The nanobody covered a surface near the C-terminus of its target, a DUF4404 family protein from Actinomadura, possibly represented here by a single domain. This surface was formed by two helical stretches and the glycine-rich tail that followed them, and it offered small and aliphatic side chains bordered by a few charged ones. All structures and binding effects described here were predicted by computation, not measured in a laboratory.

The target sequence was: MTQNQQINAGPPREVEEALARVERLLDAHAGDLDEPGRARRDLADVREEADSDDPDTERMEGALTRLGRRVTGVAVLAEAVHALGTAIGVGG

The starting nanobody, numbered sequentially along its chain rather than by an antibody scheme, was: QVQLVESGGGLVQPRGSLRLSCAASGFTFIFFDVSWYRQAPGKEREMVSTIRGFLGSTNYSDSVKGRFTISRDNAKNTVYLHMNSLKPEDTAVYYCNAEGVSPGPWGQGTQVTVSS

A model of the two together, with the target as the first chain:
Amino acid sequence: MTQNQQINAGPPREVEEALARVERLLDAHAGDLDEPGRARRDLADVREEADSDDPDTERMEGALTRLGRRVTGVAVLAEAVHALGTAIGVGG
Amino acid sequence: QVQLVESGGGLVQPRGSLRLSCAASGFTFIFFDVSWYRQAPGKEREMVSTIRGFLGSTNYSDSVKGRFTISRDNAKNTVYLHMNSLKPEDTAVYYCNAEGVSPGPWGQGTQVTVSS
């Protein structure tokens, strides 16, 4: 049986945990948002950029900003998006 | 209810300093670009300085560059304008505005008066 090597590509563990938390909270609070589908797409854009071999800081910041603006009225979700940005190293 | 409250204005001598505050409620500043504007009597409102949302990069009008500094305290949901080397021509009502917040919450402004 040939030995397989699994190549791990993707964001650091703390970024993945922050992404997962936002995803869970977004699902839990979708009813509190005007456009939850658009919020999910913005989060997917963040994940896509975070998984990239050469992440673009401006594109990452843009996606995080769009997401944050959509969830700004739901405090726990806004805090989670801010924490995600901090984990990625974008925003202050 | 979305609200912006400016404060920190007052009467100051030339070459003096003031710190203005723009405190927000009902929304989170970090996701929006925040700008300071000023309006002197008989003049149009003009942009003074901007701090970009998540990125936090700053921009200044030529008339205040090197003298004013914009900053943000995310924990207090507040943006500051640190004004140094004040001149009589800086006399105006100062307003903050958060771009992208509709219907665009203008604050009531805070008066800065620099004695001549």

The binder initially engaged the target through CDR1 and CDR2. Each variant was made from the incumbent, the best design up to that point, and compared with it.

The first variant carried F32M in CDR1, where Phe32 had rested against the target's Arg69 and Thr72. The mutation was predicted to diminish binding. No reliable binding mode emerged, suggesting that flexible methionine was a poor substitute for a flat ring beside the arginine.

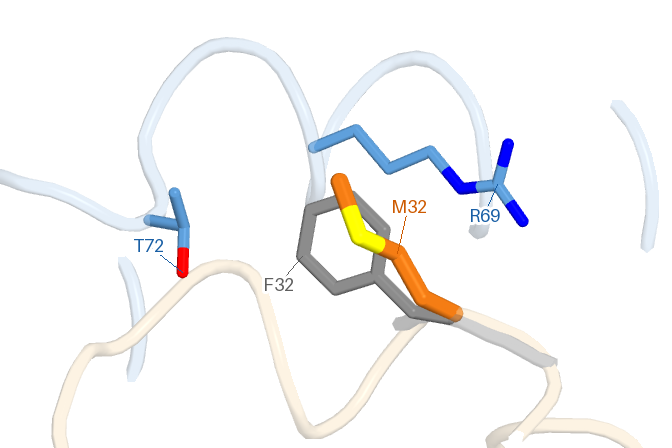
F32M overlaid on the earlier pose near target Arg69 and Thr72, with the old side chain gray, the new one orange and target residues blue. Here and below, any dashes link polar atoms that lie close in one sampled model; only those that persist from model to model count as bonds in the text.

T28I and F54K were introduced together. Thr28 had made a backbone hydrogen bond to the target's Thr72, while Phe54 in CDR2 lay against Leu64, His82, Gly85, Val90 and Gly91. Predicted affinity decreased, and the binder could not be placed with confidence. A charged lysine in that largely nonpolar patch was a plausible cause, although T28I may have contributed.

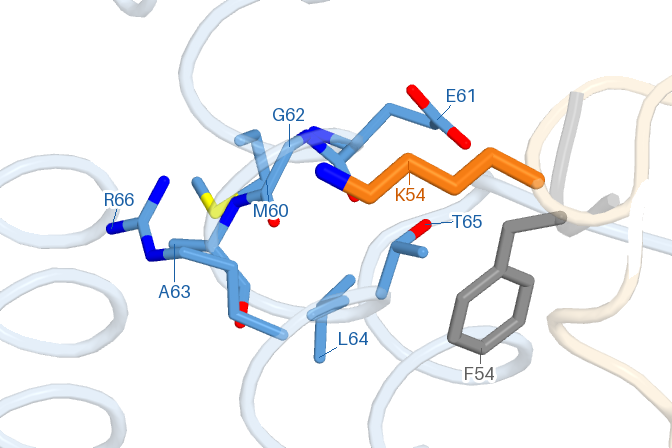
F54K overlaid on the earlier pose, beside target residues Met60 to Arg66.

F32E put an acid in place of the ring that contacted the target's Arg69 and Thr72. The predicted effect was negative, with no dependable pose. Glutamate might have paired with the arginine, but the result implied that charge could not replace aromatic packing here.

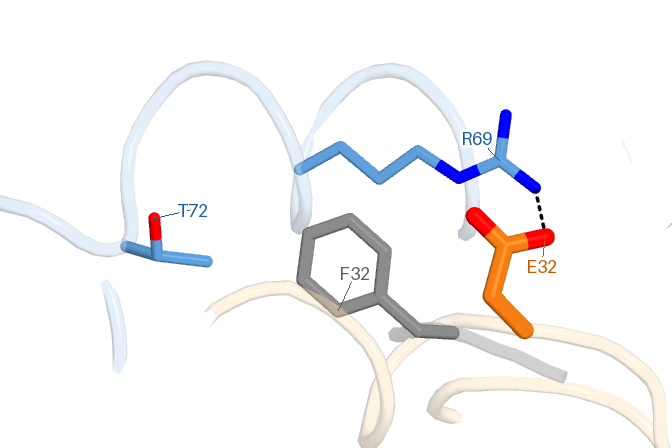
F32E with target Arg69 and Thr72.

Another variant combined F31N, R52Y and L55K. Phe31 had touched the target's Gly68, Arg69, Ala78 and Val81 and made a backbone hydrogen bond to Arg69; Arg52 had no stable contact, and Leu55 leaned on Glu61. The modelled interaction got weaker and its geometry became uncertain. Small, polar asparagine probably filled the ring's site poorly, though the three effects could not be separated.

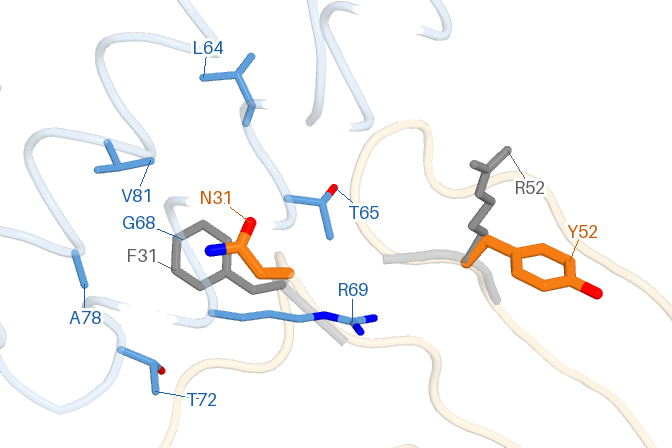
F31N and R52Y overlaid on the earlier pose, near target Gly68, Arg69, Ala78 and Val81.

F31N was also paired with T28K, altering both the ring beside the target's Gly68 and the residue hydrogen-bonded to Thr72. This pair was expected to hurt binding. Again no convincing complex formed, consistent with a need for Phe31, although the lysine was not tested alone.

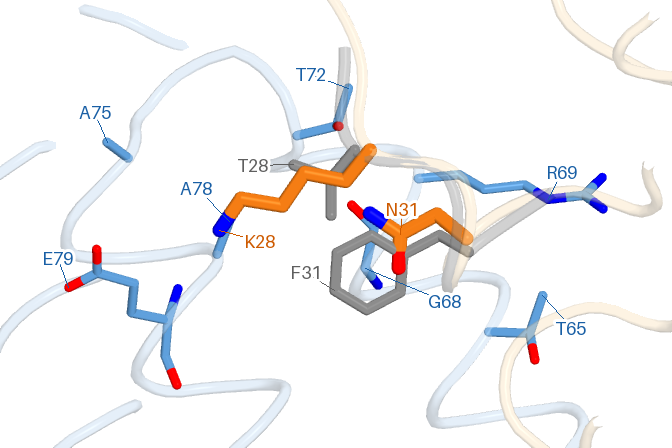
F31N and T28K overlaid on the earlier pose, near target Gly68, Arg69 and Thr72.

F54L and L55R changed the CDR2 residues that met the target's Leu64 patch and Glu61, respectively. Predicted affinity increased, and the variant became the incumbent. Leu54 retained only Leu64 among the ring's packing partners but formed a backbone-to-backbone hydrogen bond with Gly92. Arg55 lay against Glu61 and added a backbone hydrogen bond to it. A positive side chain plausibly suited this acidic edge, but the gain belonged to the pair.

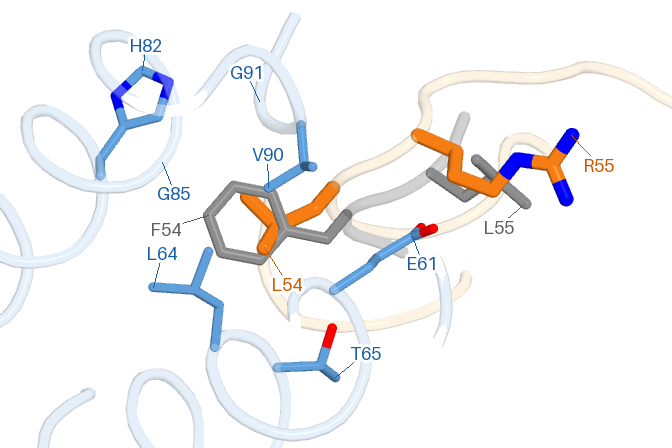
F54L and L55R with target Glu61, Leu64, Val90 and Gly91.

T28H, F31N and D33Y then altered three CDR1 positions. Thr28 had bonded to the target's Thr72, Phe31 sat among Gly68, Ala78, Val81 and His82, and Asp33 only grazed Arg69. Predicted binding fell sharply, and no credible pose remained. Removing the central ring along with an acid near the arginine may have left the loop too little to hold.

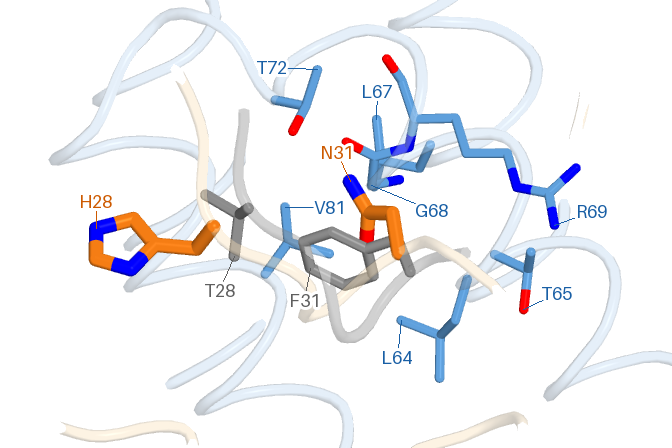
F31N and T28H overlaid on the earlier pose, near target Gly68, Arg69, Thr72 and Val81.

D33T changed only the aspartate that brushed the target's Arg69. It was predicted to diminish binding, and the binder's placement was unresolved. So slight a contact hardly explained the loss, but attraction between opposite charges can matter without close packing.

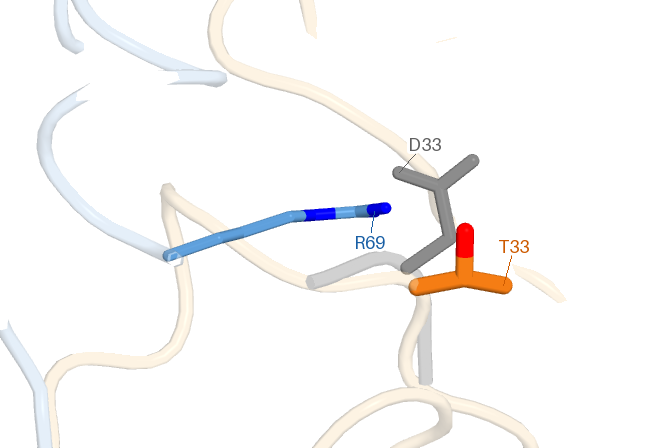
D33T with target Arg69.

T28A, I30V and G104D came as a set. Thr28 had bonded to the target's Thr72 and Ile30 had touched His82, whereas Gly104 in CDR3 had no lasting contact. The modelled interaction got stronger, and all three were carried forward. Ala28 preserved the backbone hydrogen bond, showing that it needed no threonine hydroxyl, Val30 still met His82, and Asp104 made no consistent contact. These essentially unchanged contacts did not explain the gain.

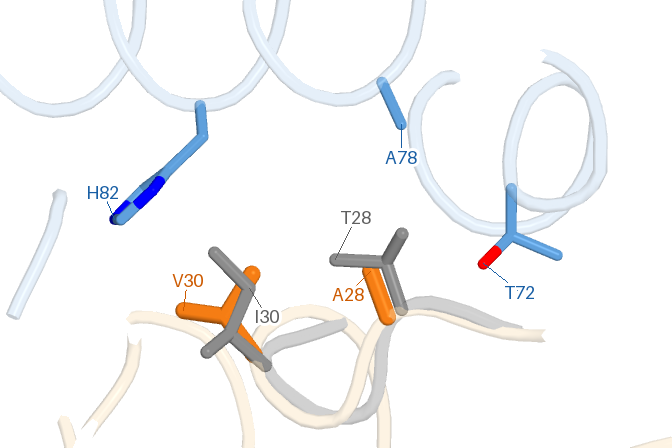
T28A and I30V with target Thr72, Ala78 and His82.

F31V and E99D replaced the ring lying among the target's Gly68, Ala78, Val81 and His82 and shortened a CDR3 acid that skimmed Arg69. The predicted effect was negative. Val31 instead contacted Leu64 and Thr65, with a backbone hydrogen bond to the latter, and Val30 picked up Gly85; Asp99 remained marginal. CDR1 appeared to have slid, perhaps because valine could not span the ring's site.

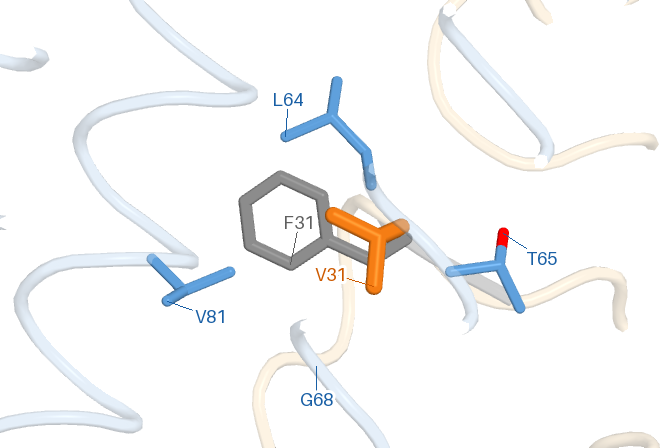
F31V, with the old binder overlaid on the new pose, near target Leu64, Thr65, Gly68 and Val81.

G53P replaced a CDR2 glycine that had no persistent target contact. The mutation was predicted to boost binding and entered the incumbent. Pro53 rested on the target's Thr65. Arg55 gained packing and a backbone-to-backbone hydrogen bond with Val90, and the framework residue Asn74 formed a hydrogen bond to His82. Proline restricts backbone rotation, so it may have held the loop in a shape that favored these contacts.

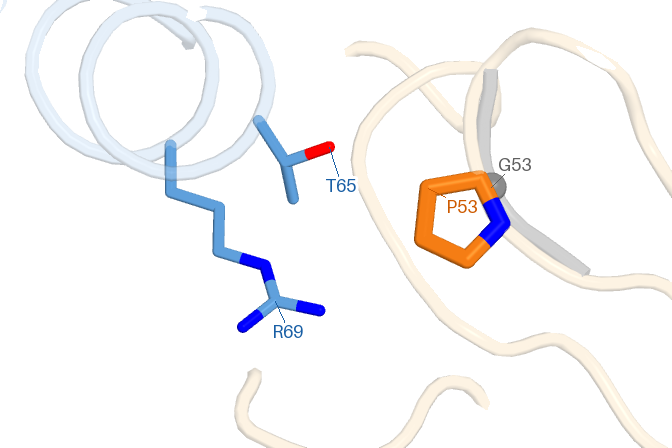
G53P with target Thr65 and Arg69.

A28V, F31Y and P53Y enlarged three residues: the alanine bonded to the target's Thr72, the ring between Gly68 and Val81, and the proline on Thr65. Predicted affinity decreased greatly, leaving no trustworthy pose. Crowding, or a hydroxyl forced into a nonpolar site, could have been responsible, but no mutation was isolated.

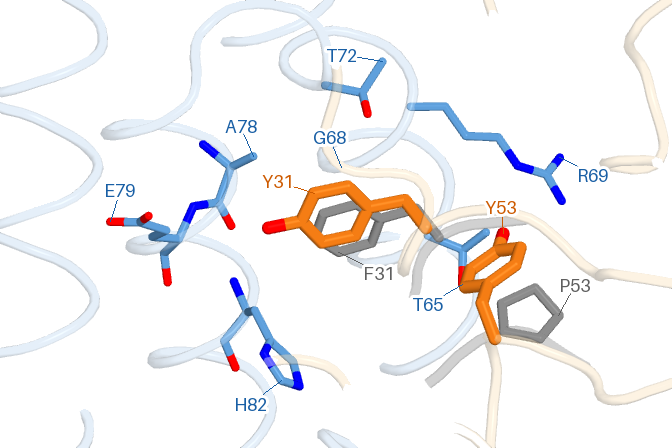
F31Y and P53Y overlaid on the earlier pose, near target Thr65, Gly68, Ala78 and His82.

F31I alone replaced the ring touching the target's Gly68, Arg69, Ala78, Val81 and His82. It was expected to hurt binding severely, and no well-defined complex was obtained. Hydrophobicity was apparently insufficient, since a branched side chain lacks the broad face that can lie over a helical glycine.

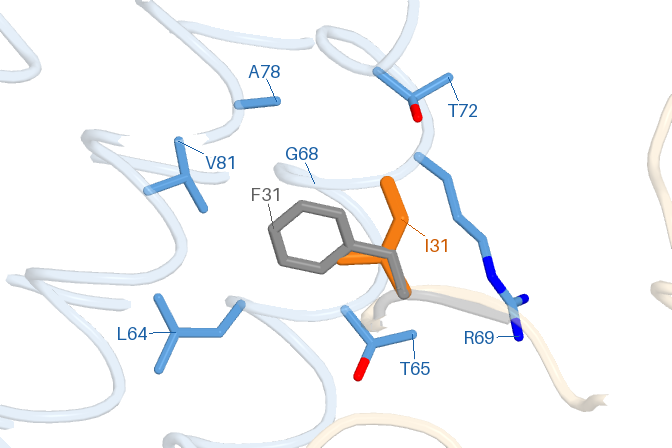
F31I overlaid on the earlier pose, near target Gly68, Arg69, Ala78 and Val81.

L54N introduced an amide of similar size where Leu54 now contacted the target's Glu61, Leu64, Thr65 and Val90. The modelled interaction got much weaker. The binder adopted a different pose, with Asn54 against the target's Asp53 and hydrogen-bonded to the backbone of Ser52. Together with the earlier lysine variant, this suggested that the original site required a nonpolar residue at position 54.

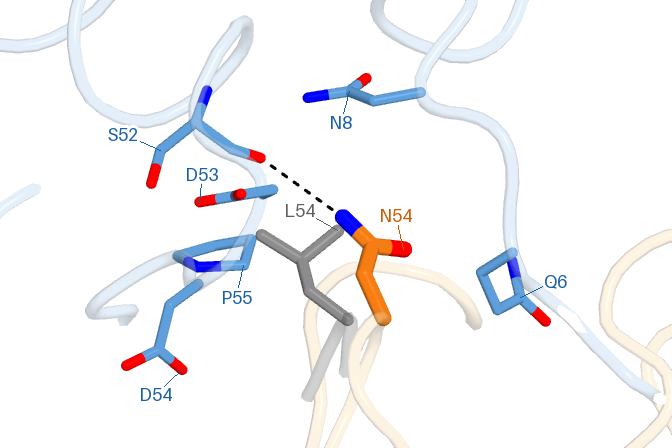
L54N, with the old binder overlaid on the new pose, near target Ser52, Asp53, Asp54 and Pro55.

F29L altered a CDR1 residue without any regular target contact. The predicted effect was positive, and the mutation was retained. Leu29 had no such contact either, so the interface offered no direct explanation. This position often points into the nanobody's core and may have influenced how the loop was presented.

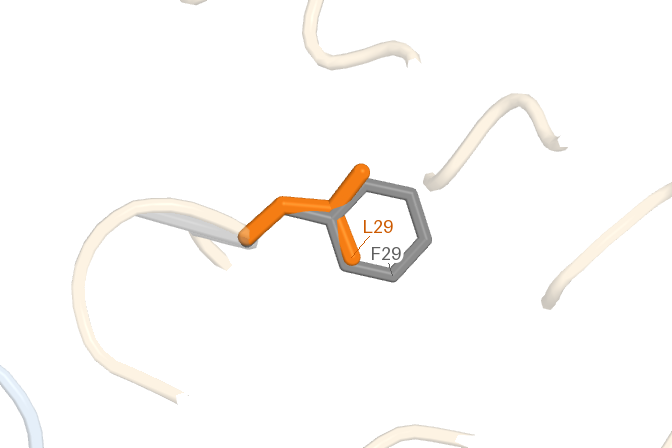
F29L, with no target residue close enough to be drawn.

F31L placed leucine where the ring met the target's Gly68, Ala78, Val81 and His82. Predicted affinity dropped steeply, and the binding mode was indeterminate. As with isoleucine, an aliphatic side chain seemed unable to reproduce the reach and flatness of phenylalanine.

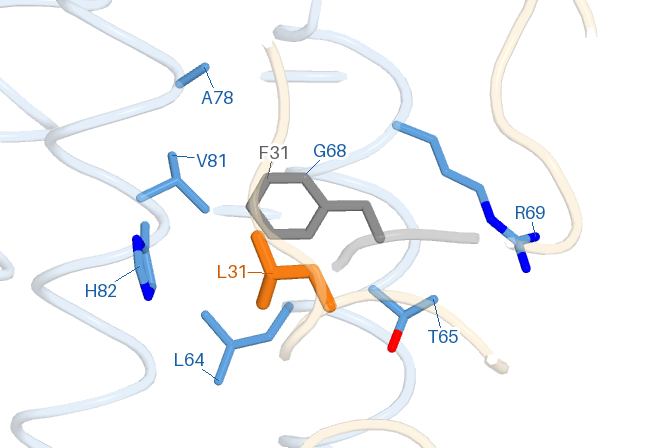
F31L with target Gly68, Ala78, Val81 and His82.

L54F and R55S were applied together. Leu54 had touched the target's Glu61, Leu64, Val90 and Gly91, while Arg55 had packing and backbone hydrogen bonds with Glu61 and Val90 and, by this stage, a salt bridge to Glu61. The pair was predicted to diminish binding. Phe54 contacted Leu64, Thr65 and Val90 and bonded backbone to backbone with Gly92, but Ser55 made only a hydrogen bond to Glu61. A salt bridge that the incumbent formed between its Asp33 and the target's Arg69 also disappeared. Because the ring still packed, losing the arginine was the likelier, though unproven, cause.

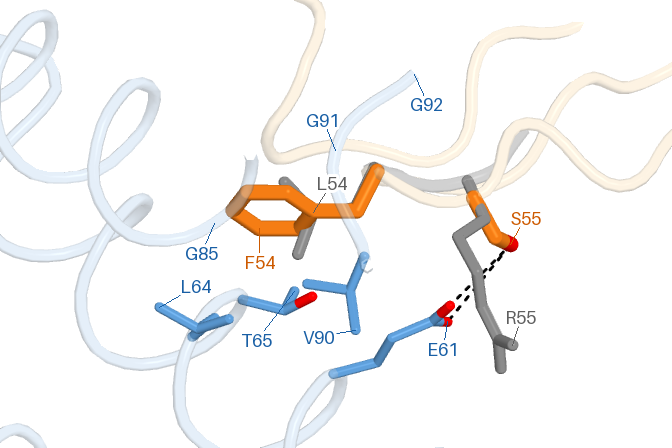
L54F and R55S with target Glu61, Leu64, Val90 and Gly92.

P53L exchanged the proline resting on the target's Thr65 for a larger, more flexible residue. The predicted effect was strongly negative. Leu53 reached both Glu61 and Thr65, and Leu54 gained a backbone bond with Gly92. However, Leu54 lost Val90, Phe32 lost Thr72, and the salt bridge from Asp33 to Arg69 broke. Extra bulk or lost rigidity had probably unsettled both loops.

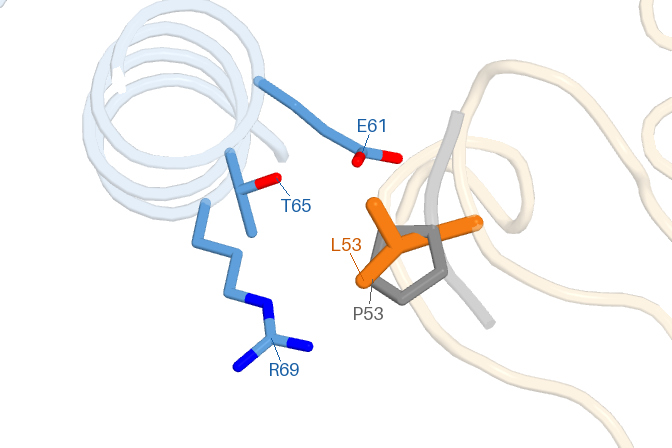
P53L with target Glu61, Thr65 and Arg69.

The best design overall therefore carried T28A, F29L, I30V, G53P, F54L, L55R and G104D. It was predicted to bind far better than the starting nanobody, and its interface was modelled with confidence.

Its sequence was: QVQLVESGGGLVQPRGSLRLSCAASGFALVFFDVSWYRQAPGKEREMVSTIRPLRGSTNYSDSVKGRFTISRDNAKNTVYLHMNSLKPEDTAVYYCNAEGVSPDPWGQGTQVTVSS

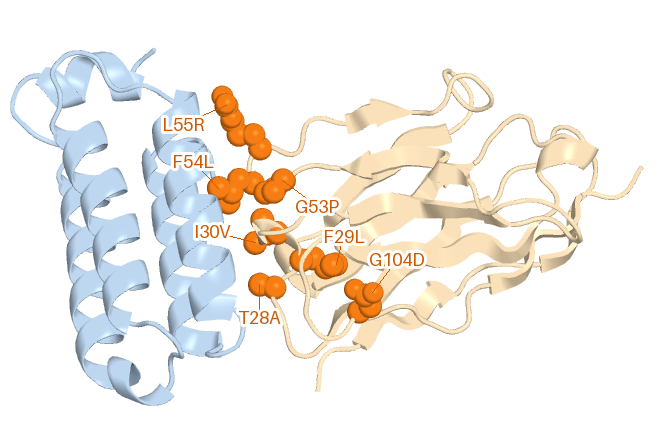
The final complex, with the target pale blue, the binder pale orange and side chains that differ from the start shown as orange spheres.

Taken together, the predictions favored a binder with an aromatic CDR1 and a compact, constrained CDR2. In CDR1 they called for Phe31 over the target's Gly68, Ala78, Val81 and His82, Phe32 against Arg69 and Thr72, and an acidic Asp33 to pair with Arg69. Small residues sufficed at position 28, which bonded to Thr72 through the backbone alongside the packing of Phe27, and at position 30, which joined the framework's Asn74 at His82. Leucine was preferred at position 29, away from the interface. In CDR2 they favored proline at 53 on Thr65, a nonpolar residue at 54 against Leu64 and the tail, and arginine at 55 to engage Glu61 and Val90. They argued against replacing either Phe31 or Phe32, even with another hydrophobic residue, and against removing the charges at 33 and 55, adding bulk at 53, or placing a polar or charged side chain at 54.